Q: The target is an HTH iclR-type domain-containing protein from Alphaproteobacteria, possibly just one domain of it: MSNKQILEHASAYFKSNFPKLEAEAIICFLVFMDLGDGASVGDVARGVGMTEPGCYHFLTQLTGGSGVAAGVGLVSFENAGGGKTLLHMTDLGQSASDAVQQSFG

The starting antibody Fv, numbered sequentially along each chain, is: VH: QVQLQQSGPELVKPGASVKMSCKASGYSFIGHAIGWVKQRTGQGLEWIGEIFPIVGIAYYNEKFKDKATLTADKSSNTAYMQLSSLTSEDSAVYFCARDSEESYHAFAYWGQGTTVTVSS VL: DIELTQSPASLSASVGETVTITCRASGNAGIYLAWYQQKQGKSPQLLVYKASNLADGVPSRFSGSGSGTQYSLKINSLQPEDFGSYYCQHGSYQTSLTFGGGTKLEIK

A: All structures and outcomes here are computed predictions, not measurements.

Q: Does VL Y93T undermine what the starting design does well?

A: Yes, it is predicted to undermine it. In CDR-L3, VL Tyr93 lies against the target's Glu24, Met50, Gly54 and Phe58. Threonine keeps the backbone hydrogen bonds to the target's Thr51 but no longer reaches Glu24, which may explain the loss. The starting design remains the parent, the best so far, on which each step builds.

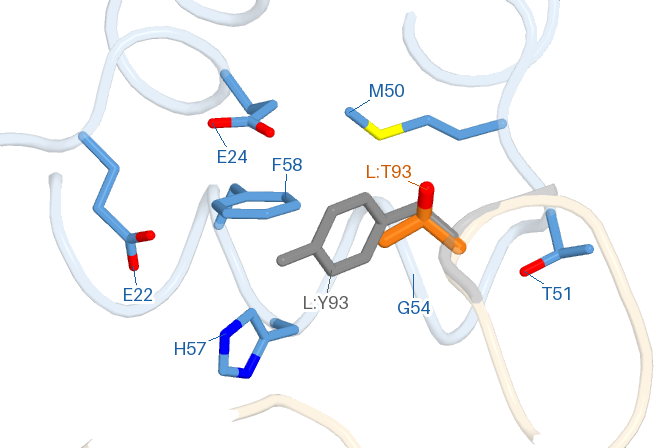
VL Y93T, with the old side chain gray, the new one orange and target residues, including Glu24, Met50 and Phe58, blue. These views use one predicted model apiece and draw its polar contacts as dashes; the text goes by what most predictions agree on, which may be fewer bonds.

Q: Could VH G31R + V55K + Y59F weaken the interaction?

A: Yes, it likely weakens it greatly, and no reliable pose emerges. In the parent, VH Gly31 grazes the target's Thr60, VH Val55 meets its Tyr56 and Phe77, and VH Tyr59 hydrogen-bonds to its Glu52. Lysine may suit those aromatic neighbours poorly, but no edit can be singled out.

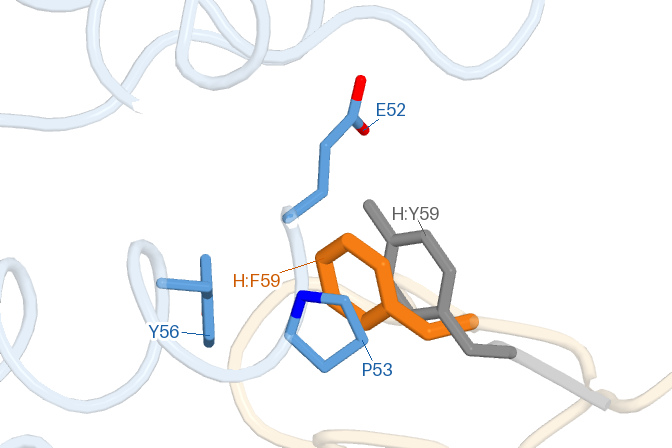
VH Y59F with the target's Glu52, Pro53 and Tyr56.

Q: Does VH E50D + F52Y + VL Y93W make the binder stick better?

A: No, predicted binding is far worse, and the placement is uncertain. VH Glu50 and Phe52, in CDR-H2, both sit by the target's Pro53, while tryptophan adds bulk at the VL site facing its Met50 and Phe58. Crowding is possible, though these effects cannot be separated.

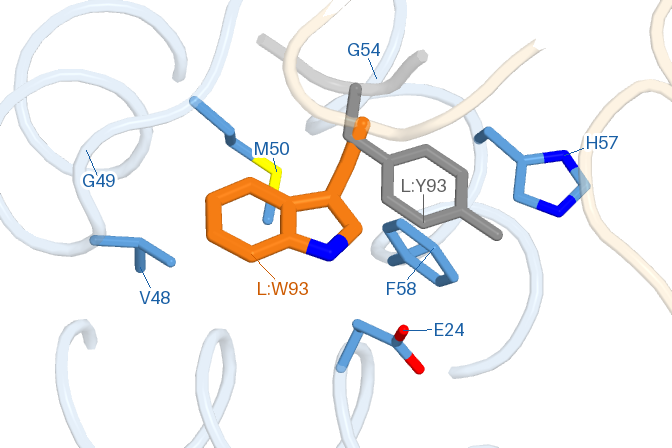
VL Y93W with the target's Glu24, Met50 and Phe58.

Q: Does VH F52Y alone reduce affinity?

A: Yes, predicted affinity drops sharply. Like phenylalanine, tyrosine rests against the target's Pro53 and Tyr56, and it adds a hydrogen bond to the Pro53 backbone. Burying the hydroxyl may cost more than that bond repays.

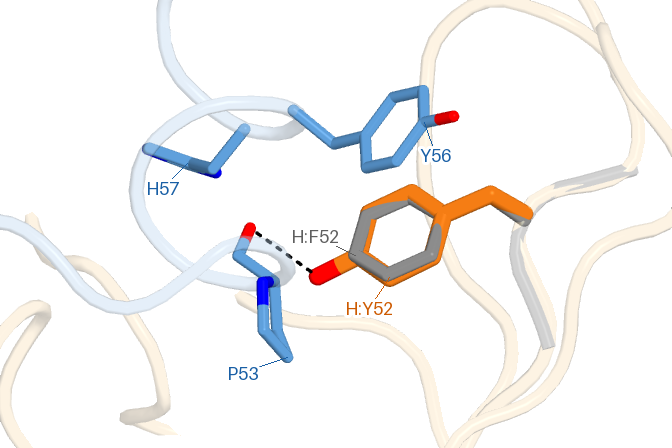
VH F52Y with the target's Pro53, Tyr56 and His57.

Q: What's VH I57V likely to do to binding?

A: Likely little. Isoleucine here in CDR-H2 touches the target's Gly83, whereas valine touches its Tyr56. Either branched hydrophobic side chain seems adequate, and the parent stays.

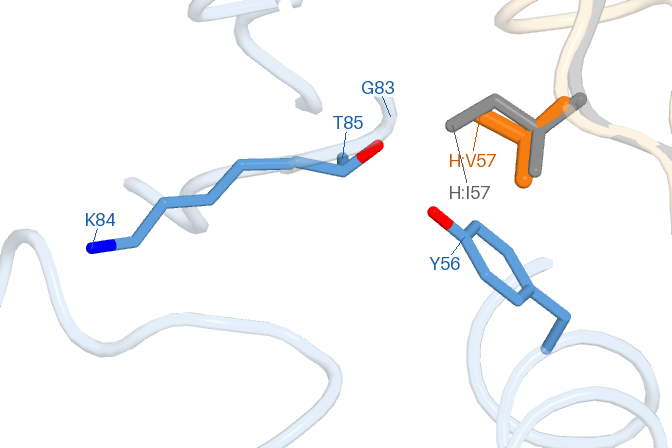
VH I57V with the target's Tyr56 and Gly83.

Q: Does VL Y93N undermine the parent's strengths?

A: Yes, severely, by prediction, leaving no dependable pose. Polar asparagine is plausibly a poor replacement for a ring lying against the target's hydrophobic Met50 and Phe58.

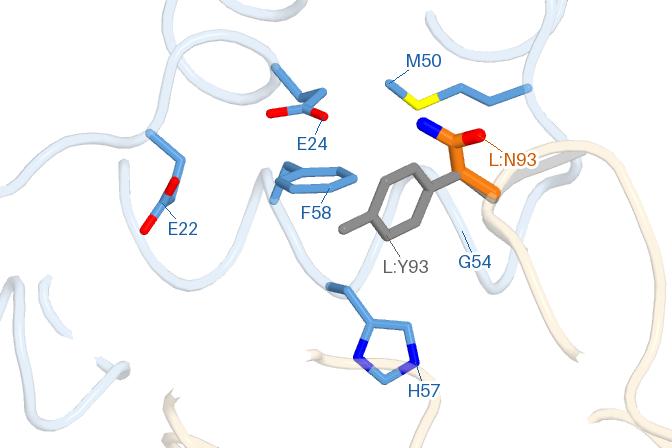
VL Y93N with the target's Glu24, Met50 and Phe58.

Q: Could VH F52E + VL Y93S weaken the interaction?

A: Yes, it should be much weaker, and the complex cannot be modelled with confidence. A charge replaces the VH ring beside the target's Pro53 and Tyr56, and a small polar group replaces the VL ring beside its Met50 and Phe58. Either loss of nonpolar surface could matter.

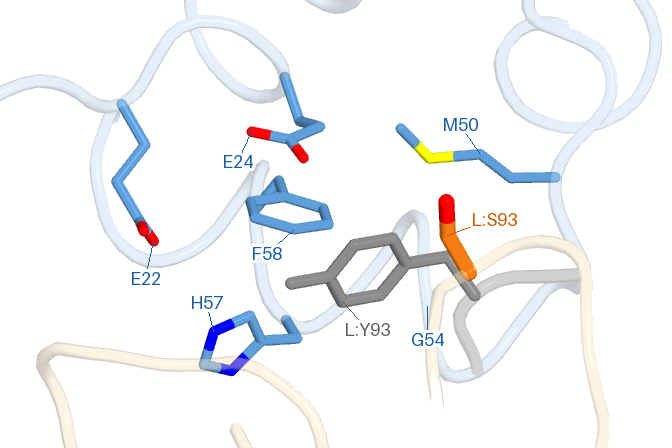
VL Y93S with the target's Met50, Gly54 and Phe58.

Q: Does VH S28L + Y104L + VL T95S improve binding?

A: No, modelled binding is far worse, with the pose unresolved. Leucine side chains cannot make the hydrogen bonds from VH Ser28 to the target's Ser66, or from VH Tyr104 in CDR-H3 to its Pro53 and Gly54 backbone. VL Thr95 only skims the target's Thr51. The individual costs are unknown.

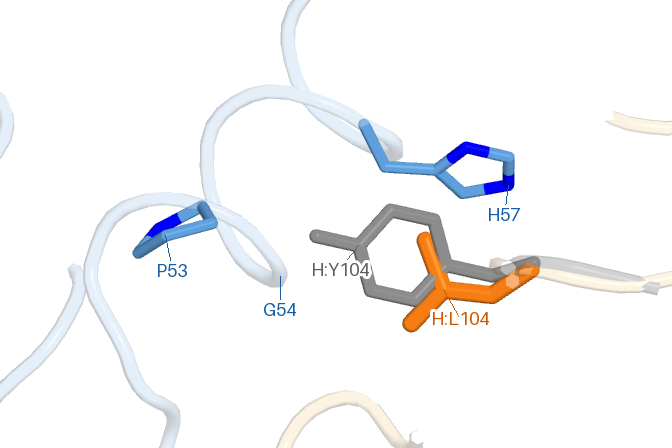
VH Y104L with the target's Pro53, Gly54 and His57.

Q: Does VH Y59F by itself reduce affinity?

A: No, predicted affinity increases. This CDR-H2 ring gives up its hydrogen bond to the target's Glu52 but stays against Glu52, Pro53 and Tyr56. Nearby, VH Phe52 gains contact with the target's His57 and VH Ile57 with its Tyr56, although VL Tyr93 loses the target's Gly54. The ring may settle better without its hydroxyl. This becomes the parent.

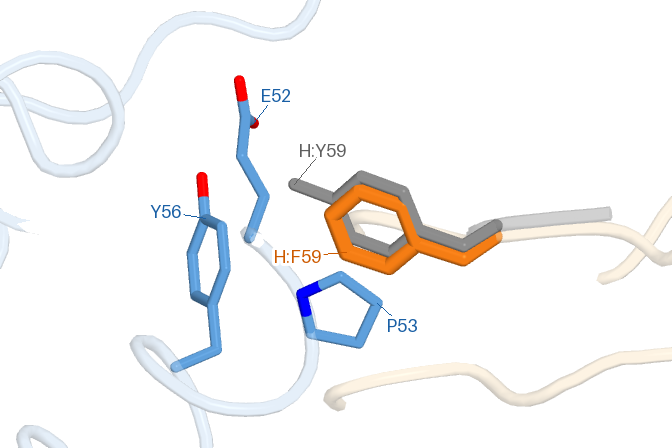
VH Y59F with the target's Glu52, Pro53 and Tyr56.

Q: What's VH H32S + VL Y32H + Y93L likely to do?

A: Likely diminish binding considerably. VH His32 and VL Tyr32, in CDR-H1 and CDR-L1, lose their faint contacts with the target's Gly67 and Glu24, respectively. VL Leu93 retains the target's Met50, Phe58 and Thr51 but also lets go of Glu24. Leaving that glutamate unpartnered may contribute, though no edit is isolated.

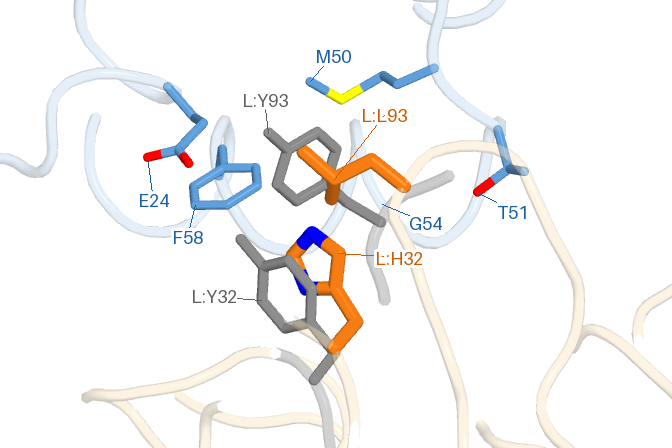
VL Y93L + Y32H with the target's Glu24, Met50 and Phe58.

Q: Does VH Y104P undermine what the parent does well?

A: Yes, the predicted loss is large. Proline still touches the target's His57 but gives up tyrosine's hydrogen bonds to the Pro53 and Gly54 backbone, along with its cover over Gly54. New hydrogen bonds, from VH Glu50 to the target's His57 and VL Tyr32 to its Glu24, apparently cannot compensate for the vacated space.

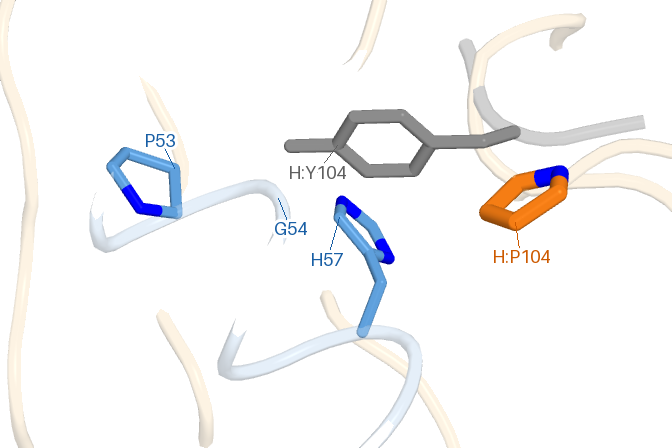
VH Y104P with the target's Pro53, Gly54 and His57.

Q: Could VH I57M + F59G weaken the interaction?

A: Yes, it likely weakens it drastically, and no trustworthy pose remains. Glycine removes the ring lying against the target's Glu52, Pro53 and Tyr56, while methionine puts a more flexible chain by its Tyr56 and Gly83. The missing ring is a plausible cause, but unproven.

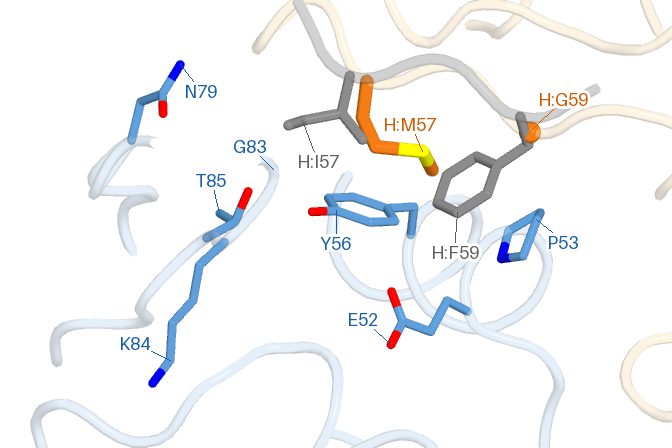
VH I57M + F59G with the target's Pro53, Tyr56 and Gly83.

Q: Does VH E101I make the binder stick better?

A: No, predicted binding is much worse. This CDR-H3 glutamate only brushes the target's Gly67 and Val68, whereas isoleucine meets its Glu22, His57, Phe58 and Gln61. Meanwhile VH Tyr104 loses its bond to the target's Pro53, and VH Ile57 leaves its Tyr56. The new contacts may come at the price of a poorer overall fit.

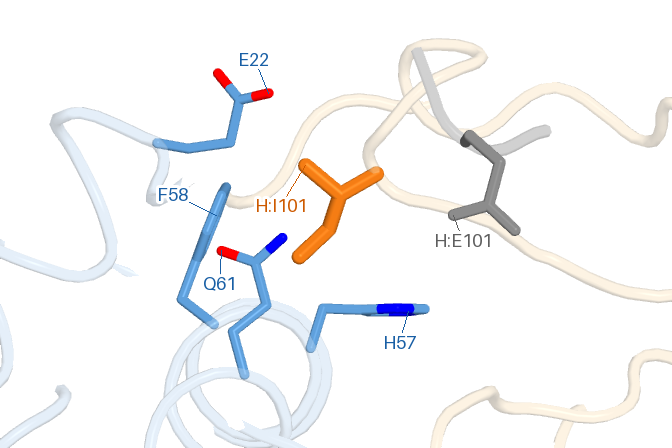
VH E101I, with the old binder laid onto the new pose, beside the target's Glu22, His57, Phe58 and Gln61.

Q: Does VH I30T + I57V + VL Y93T reduce affinity?

A: No, modelled affinity rises. In CDR-H1, VH Thr30 trades contact with the target's Gly65 for a light touch on its Thr60, while VH Val57 keeps its Tyr56 and Gly83. VL Thr93 again loses the target's Glu24, but now VL Tyr32 hydrogen-bonds to it. VL Lys50 forms a salt bridge with the target's Glu22 and VH Asp99 bonds to its His57, though VH Tyr104 loses its bond to Pro53.

These new polar pairings may explain why an edit that hurt alone is acceptable here. No edit earns sole credit, and all three enter the parent.

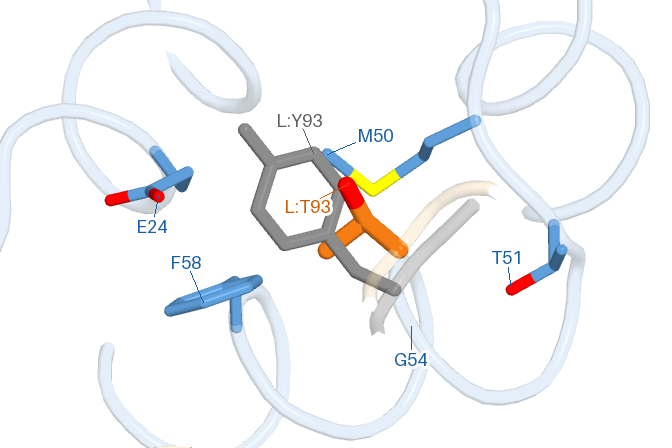
VL Y93T with the target's Glu24, Met50, Thr51 and Phe58.

Q: What's VH Y27G + S28P + G31T likely to do to binding?

A: Likely diminish it. In CDR-H1, neither residue at VH 27 holds the target. VH Pro28 swaps serine's contact with the target's Gly65 for glancing ones nearby, and VH Thr31, like glycine, stays marginal. VH Asp99 loses its hydrogen bond to the target's His57, perhaps because the altered loop shifts its neighbours.

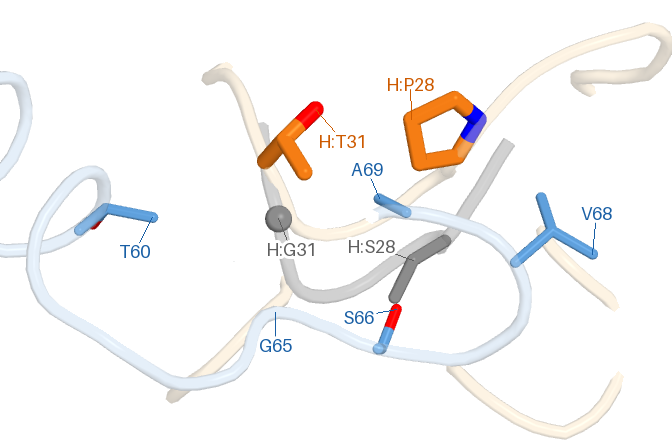
VH S28P + G31T with the target's Thr60, Gly65, Ser66 and Ala69.

Q: Does VH Y104P + H105F undermine the parent's strengths?

A: No, it is predicted to build on them. VH Pro104 gives up tyrosine's hold on the target's Gly54 and sits against its His57 and Phe58. VH His105 has no lasting contact, but phenylalanine there covers the target's Gly54, His57 and Phe58. VH Glu50 and Asp99 also close in on the target's His57, while VH Val55 loses its Tyr56.

Phenylalanine seems to supply the aromatic cover missing when proline came alone, although the parent has changed since and VH H105F is untested by itself. Both edits carry forward.

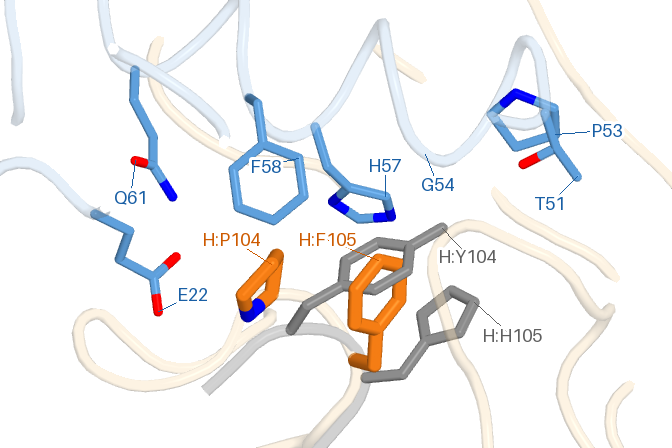
VH Y104P + H105F with the target's Gly54, His57 and Phe58.

Q: Could VH S28K weaken the interaction?

A: Unlikely; it should stay similar. Serine grazes the target's Gly65, and lysine grazes its Thr63, Gly64 and Gly71, with no acidic partner. The position looks peripheral, and the parent stays.

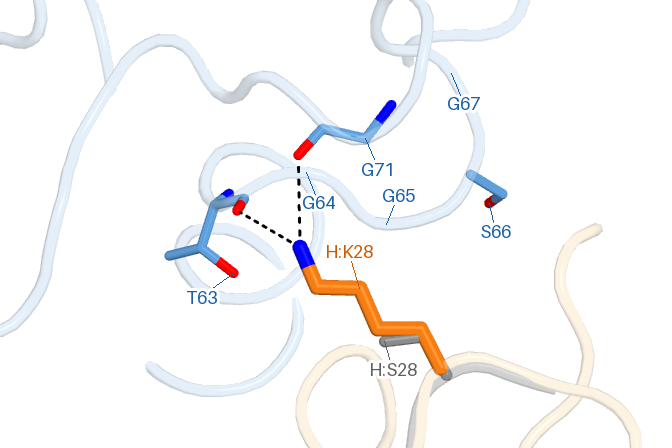
VH S28K with the target's Thr63, Gly64, Gly65 and Gly71.

Q: Does VH F52Y make this parent stick better?

A: No, predicted binding is again far worse. Tyrosine keeps the target's Tyr56 and His57 and adds hydrogen bonds to His57 and the Pro53 backbone, but VH Asp99 loses its close fit against that histidine. Results in both parents suggest that the hydroxyl is hard to accommodate.

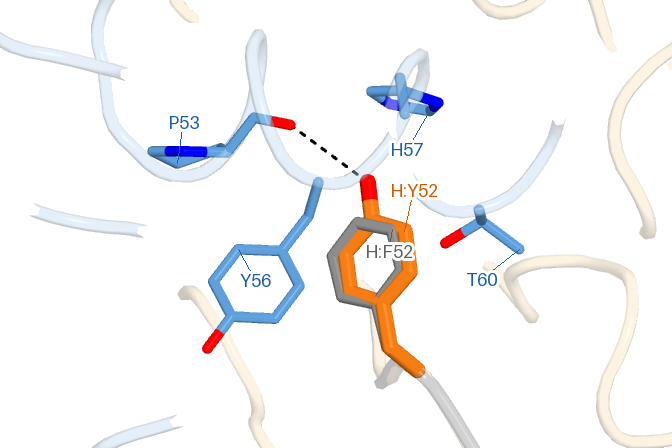
VH F52Y with the target's Pro53, Tyr56 and His57.

Q: Which design is best overall?

A: The one with VH I30T + I57V + Y59F + Y104P + H105F + VL Y93T, which has a confidently modelled interface and is predicted to bind far better than the start: VH: QVQLQQSGPELVKPGASVKMSCKASGYSFTGHAIGWVKQRTGQGLEWIGEIFPIVGVAFYNEKFKDKATLTADKSSNTAYMQLSSLTSEDSAVYFCARDSEESPFAFAYWGQGTTVTVSS VL: DIELTQSPASLSASVGETVTITCRASGNAGIYLAWYQQKQGKSPQLLVYKASNLADGVPSRFSGSGSGTQYSLKINSLQPEDFGSYYCQHGSTQTSLTFGGGTKLEIK

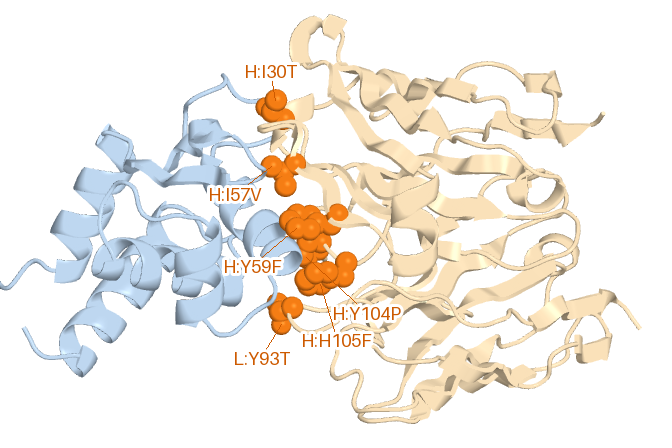
The final complex, with the target pale blue, the binder pale orange and side chains that differ from the start as orange spheres.

Q: What does this target want from a binder?

A: The predictions favor nonpolar cover over the target's helix from Glu52 to Phe58. That means phenylalanine at VH 52 and 59, proline at VH 104 together with phenylalanine at VH 105, and valine or isoleucine at VH 57. VH Ile54 and Val55 extend this hydrophobic surface to the target's Phe77.

They also favor specific polar partners: VH Glu50 and Asp99 for the target's His57, VL Tyr32 for its Glu24, and VL Lys50 for its Glu22. VL 93 and 94 hydrogen-bond to the target's Thr51 and Gly49, respectively, with threonine at VL 93 favored only alongside its companion edits.

They disfavor tyrosine at VH 52, asparagine at VL 93, isoleucine at VH 101, and removing the VH 104 ring with nothing in its place. An added hydrogen bond or contact does not by itself improve predicted binding.